# Minibinder interface mutations against HypC

The target is the hydrogenase isoenzymes formation protein HypC, from Bacillota.

Target sequence: MCIAVPGEVIKLFHTEARVKIMGIETIANIQLIDHLKVGEHVLIHAGCAIEKIDKSYYDDLLGIFESMVDGNEKEDG

Starting binder sequence: SKEEMLKAILEESEKELDAVLEELKGKSKKAYRKLMKMKKRLDKMADDSVKWMMKKYGNSPITEYMVRLMFTDFLVAQTMEAIEALDAQ

Every complex described here is a computed model, and every outcome is a prediction rather than a measurement.

## Helix 2 and the binder's N-terminus

The first mutant carries M53Y in binder helix 2, and the mutation is predicted to be severely damaging. In the starting design, M53 nestles among target Y57, D60, L61 and I64. The mutant cannot be placed reliably on the target, so its contacts are unknown, but a rigid ring may not fit where flexible methionine does. The starting design remains the parent, on which the next mutant is built.

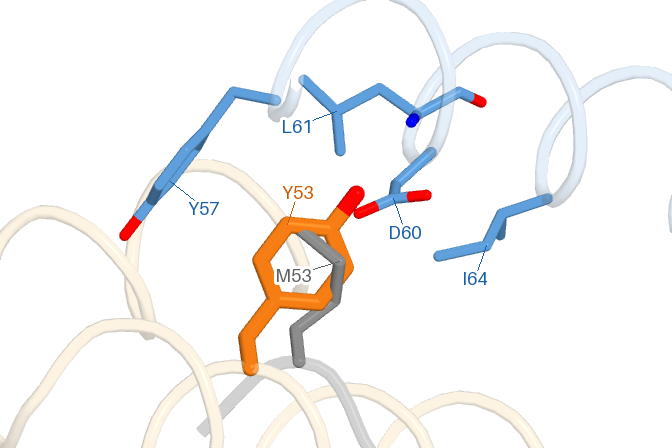
Binder M53Y, with the old side chain in gray, the new one in orange, and target Y57, D60, L61 and I64 in blue. In every panel, a dashed line is a polar contact in that particular model; the discussion ignores those that don't recur across predictions.

K2R, at the start of helix 1, outperforms the parent in silico. Lysine lies against target E51 and forms a salt bridge with it. Arginine keeps the bridge and adds hydrogen bonds to the backbone of target L32 and I50, probably because its guanidinium group can serve several acceptors at once. This mutant becomes the parent.

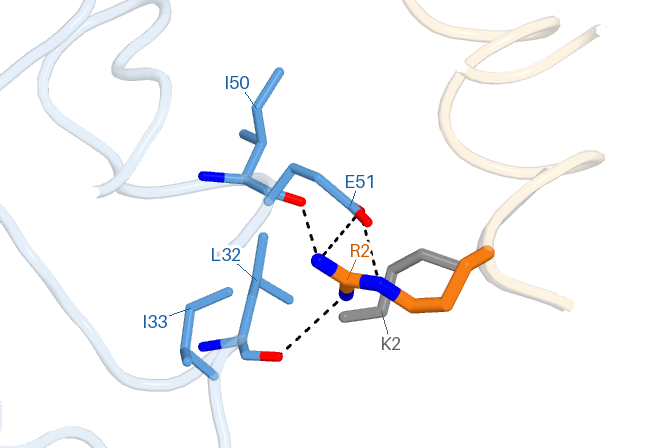
Binder K2R beside target L32, I33, I50 and E51.

R41A in helix 2 is predicted to be tolerated, without a gain. Arginine hydrogen-bonds to target N72 and the G71 backbone and pairs with E75, while alanine makes no lasting contact. These polar links seem to add little, perhaps because water competes for them. The parent keeps R41.

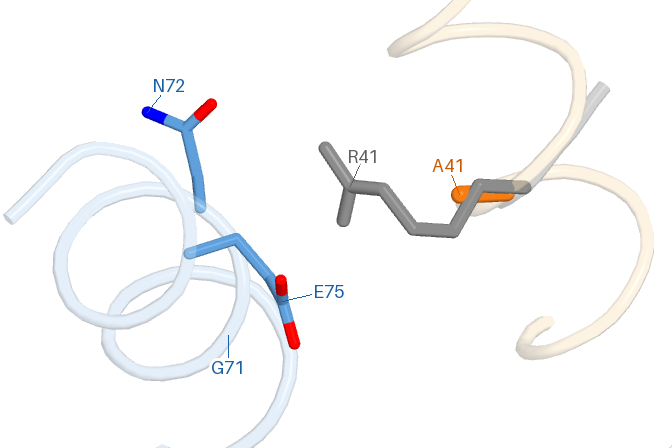
Binder R41A with target G71, N72 and E75.

## Helix 3 and its flanks

With F74P in helix 3, the modelled interaction gets much weaker. Phenylalanine covers target M68, V69 and N72, whereas proline reaches only M68. Elsewhere, binder M70 loses target I64, binder A77 loses target I3, and binder R2 loses its bond to the target I50 backbone. Proline lacks a backbone amide hydrogen, so it may distort the helix as well as removing nonpolar surface. It is not kept.

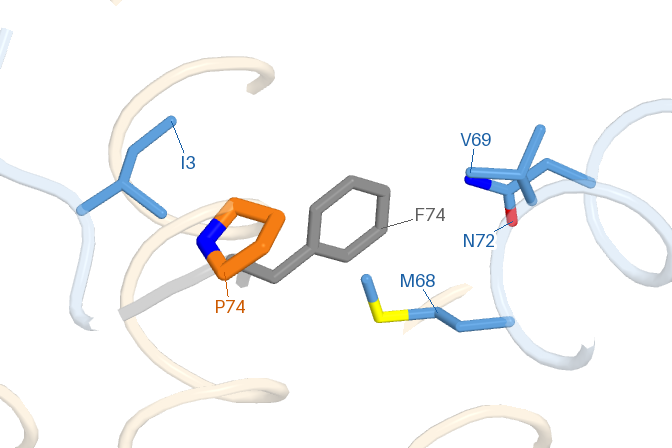
Binder F74P with target I3, M68, V69 and N72.

Q78R, a turn further along, has a neutral predicted effect. Glutamine hydrogen-bonds to target N72, which arginine only grazes. That bond appears dispensable, and the added charge brings no evident benefit, so the parent is unchanged.

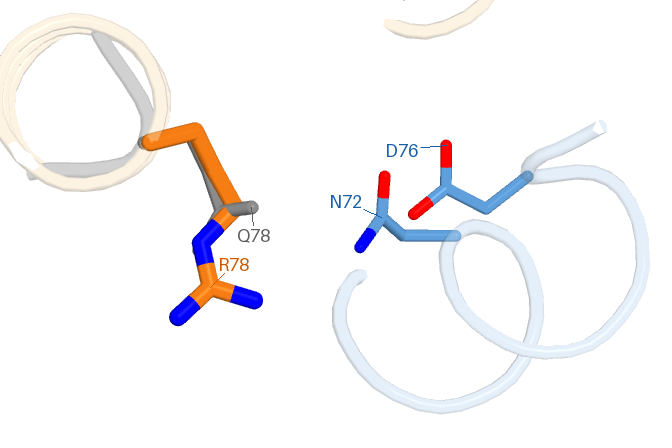
Binder Q78R near target N72 and D76.

The double mutant with L6I in helix 1 and W52K in helix 2 performs on a par with the parent in silico. Position 6 shifts its contact from target I50 to E51, and lysine gives up the tryptophan's contacts with target D60 and I64. Both mutations may be harmless, although this pairing cannot exclude effects that cancel. Neither is carried forward.

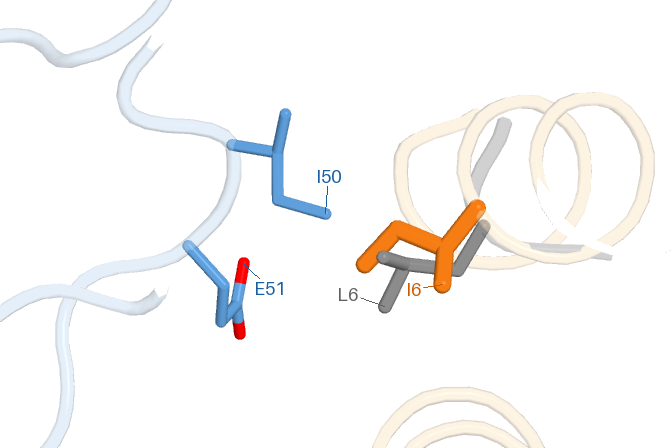
Binder L6I beside target I50 and E51.

For M70Q in helix 3, the predicted effect is negative. Methionine fills a nonpolar pocket lined by target A4, L43, L61, I64 and F65, of which glutamine retains only A4. Binder R2 also loses its bonds to the target backbone. The two side chains are similar in length, so the likely problem is a polar amide in a greasy site. M70 stays.

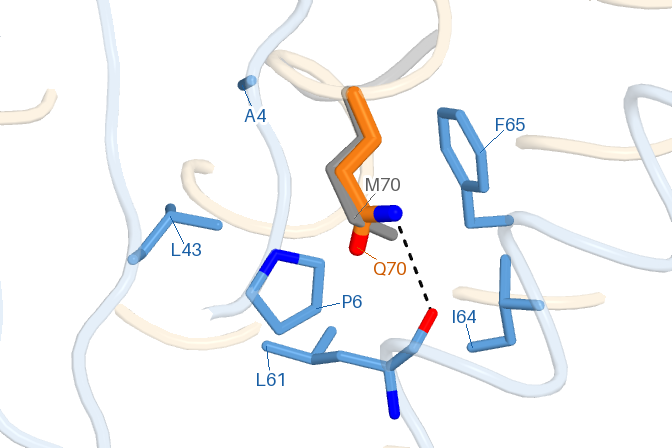
Binder M70Q among target A4, P6, L43, L61, I64 and F65.

Combining M45Q in helix 2 with F74W in helix 3 is predicted to be advantageous. Position 45 trades nonpolar contact with target M68 for a hydrogen bond to target S67. At position 74, the larger indole keeps target M68 and V69, leaves N72 and reaches I3. The gain comes even though binder R2 loses its bonds to the target backbone. Either mutation, or both, could be responsible, and both enter the parent.

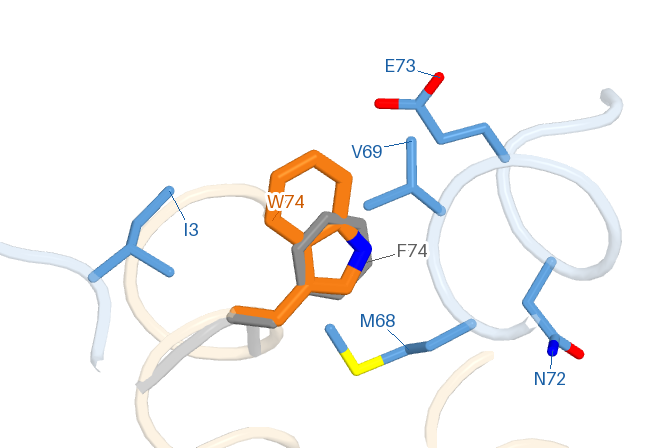
Binder F74W with target I3, M68, V69, N72 and E73.

## Along helices 1 and 2

K37R in helix 2 leaves the modelled interaction about as strong as before. Lysine only brushes target D76, and arginine finds no stable partner. Binder A77 also loses a contact with target M1, at no apparent cost. The mutation is not adopted.

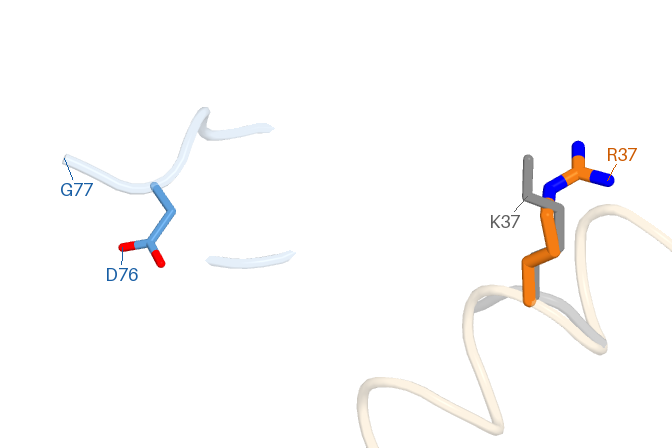
Binder K37R near target D76 and G77.

M53I underperforms the parent in silico. Isoleucine still meets target Y57, L61 and I64 but no longer reaches D60. New contacts from binder K56 to target D60 and from binder M66 to target L61 do not compensate. Taken with the tyrosine result, this suggests that hydrophobicity is not enough and that the site prefers a slender, unbranched chain. The parent retains M53.

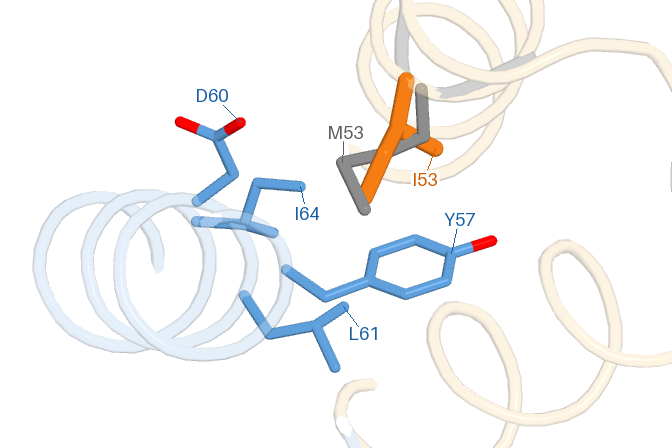
Binder M53I among target Y57, D60, L61 and I64.

M5Q in helix 1 is predicted to be tolerated but no improvement. Methionine rests against target I50, while glutamine has no persistent contact. Binder L6 and I9 also lie by target I50, which may make the loss easy to absorb. M5 remains in place.

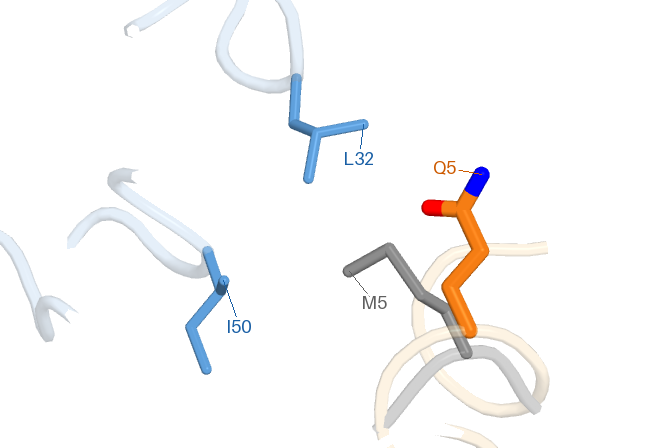
Binder M5Q beside target L32 and I50.

Pairing L6W in helix 1 with K34H in helix 2 is predicted to be damaging. Leucine touches only target I50, whereas tryptophan also reaches L43 and E51 and hydrogen-bonds to the latter. Histidine drops the lysine's faint contacts with target E75 and D76, and binder M66 loses target I53. The bulky indole may crowd its neighbours, or the lost positive charge may matter, and this mutant cannot separate the two. Both mutations are discarded.

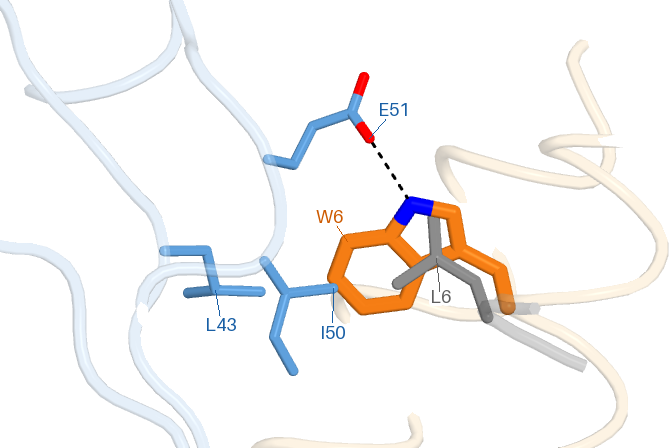
Binder L6W with target L43, I50 and E51.

## Aromatic positions and the rim

With M38Y in helix 2 and F71W in helix 3, the predicted effect is strongly negative. Tyrosine lies against target N72 and K74, where methionine only skims N72, and tryptophan keeps the phenylalanine's partners, target I64 and M68. However, binder M70 loses target I64 and binder A77 loses target M1. The extra bulk may unseat helix 3, though neither mutation can be blamed alone. The parent stands.

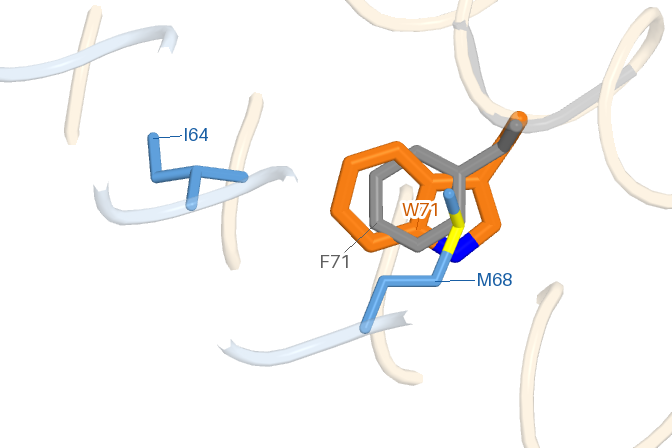
Binder F71W against target I64 and M68.

W52K, this time alone, matches the parent in silico. The tryptophan's contacts with target D60 and I64 again disappear, and lysine supplies no lasting replacement. Despite its size, W52 appears to contribute little, unlike its neighbour M53. The mutation is not taken forward.

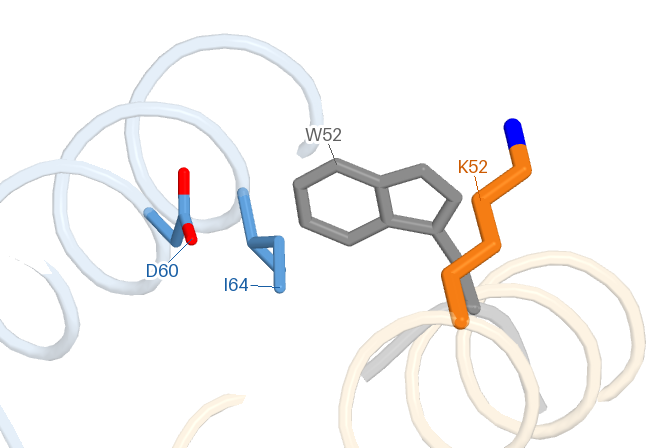
Binder W52K near target D60 and I64.

L6H in helix 1 makes the modelled interaction stronger. Histidine preserves the leucine's contact with target I50 and also leans on E51 and hydrogen-bonds to it. Binder M66 loses target I53. The mutant carrying L6W shows the same bond and the same loss, so neither explains the outcome alone. A compact ring may supply the bond with less crowding, although K34H clouds that comparison. H6 joins the parent.

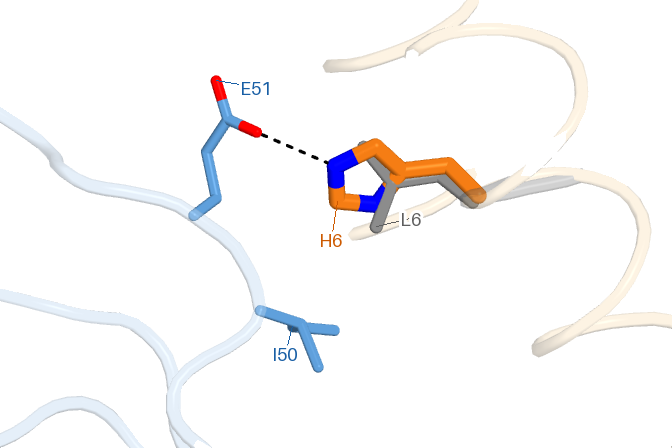
Binder L6H beside target I50 and E51.

The predicted effect of W52F is neutral. The smaller ring keeps target D60 and lets go of I64, consistent with a position that accepts quite different side chains. The parent keeps tryptophan.

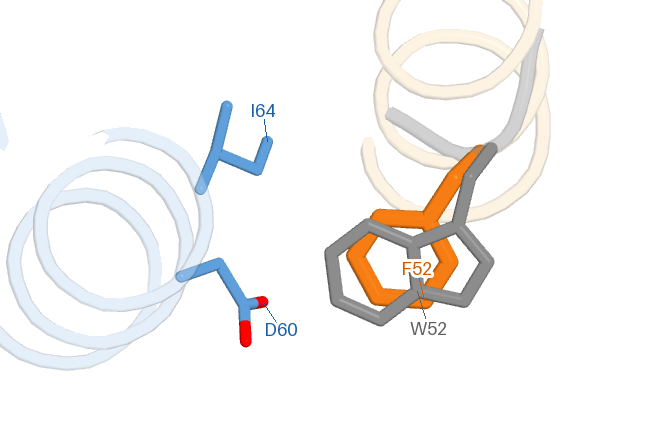
Binder W52F near target D60 and I64.

K37T in helix 2 is predicted to be tolerated, with no advantage. Neither lysine nor threonine holds a contact with the target in these models, which fits the indifference to arginine at this position. It is not adopted.

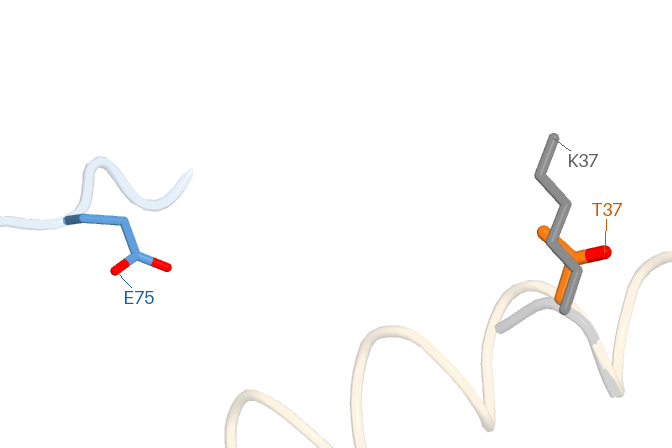
Binder K37T with target E75.

## The interface as a whole

The best design overall carries K2R, L6H, M45Q and F74W. It far outperforms the starting design in silico, and its interface is modelled with confidence.

Final binder sequence: SREEMHKAILEESEKELDAVLEELKGKSKKAYRKLMKMKKRLDKQADDSVKWMMKKYGNSPITEYMVRLMFTDWLVAQTMEAIEALDAQ

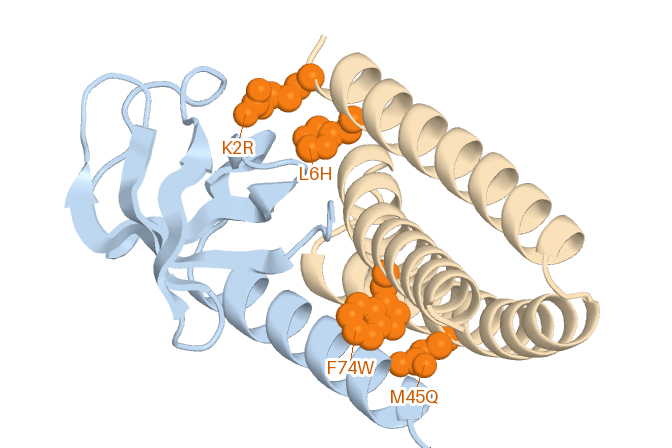
The final complex, with the target in pale blue, the binder in pale orange, and side chains that differ from the start as orange spheres.

The predictions favor a closely fitted nonpolar core. Binder position 53 suits a flexible methionine against target Y57, L61 and I64, and position 70 suits another in the pocket around target A4, L43 and F65. Position 74 suits an aromatic ring over target M68 and V69, with tryptophan favored when accompanied by binder Q45, which bonds to target S67.

On helix 1, the models favor hydrogen-bond donors facing target E51: arginine at position 2 and a compact histidine at position 6. Binder Y57 bonds to target S56 and D60, and binder D73 to target H45 and the A4 backbone, in both the starting and final designs, but no mutant tests their importance. Binder positions 5, 37, 41, 52 and 78 accept the substitutions tried with little predicted change.

The predictions argue against proline at binder position 74, a polar amide at 70, and a ring or β-branched chain at 53. They also disfavor L6W with K34H and M38Y with F71W, pairs in which a larger side chain touches more of the target while the modelled interaction gets weaker.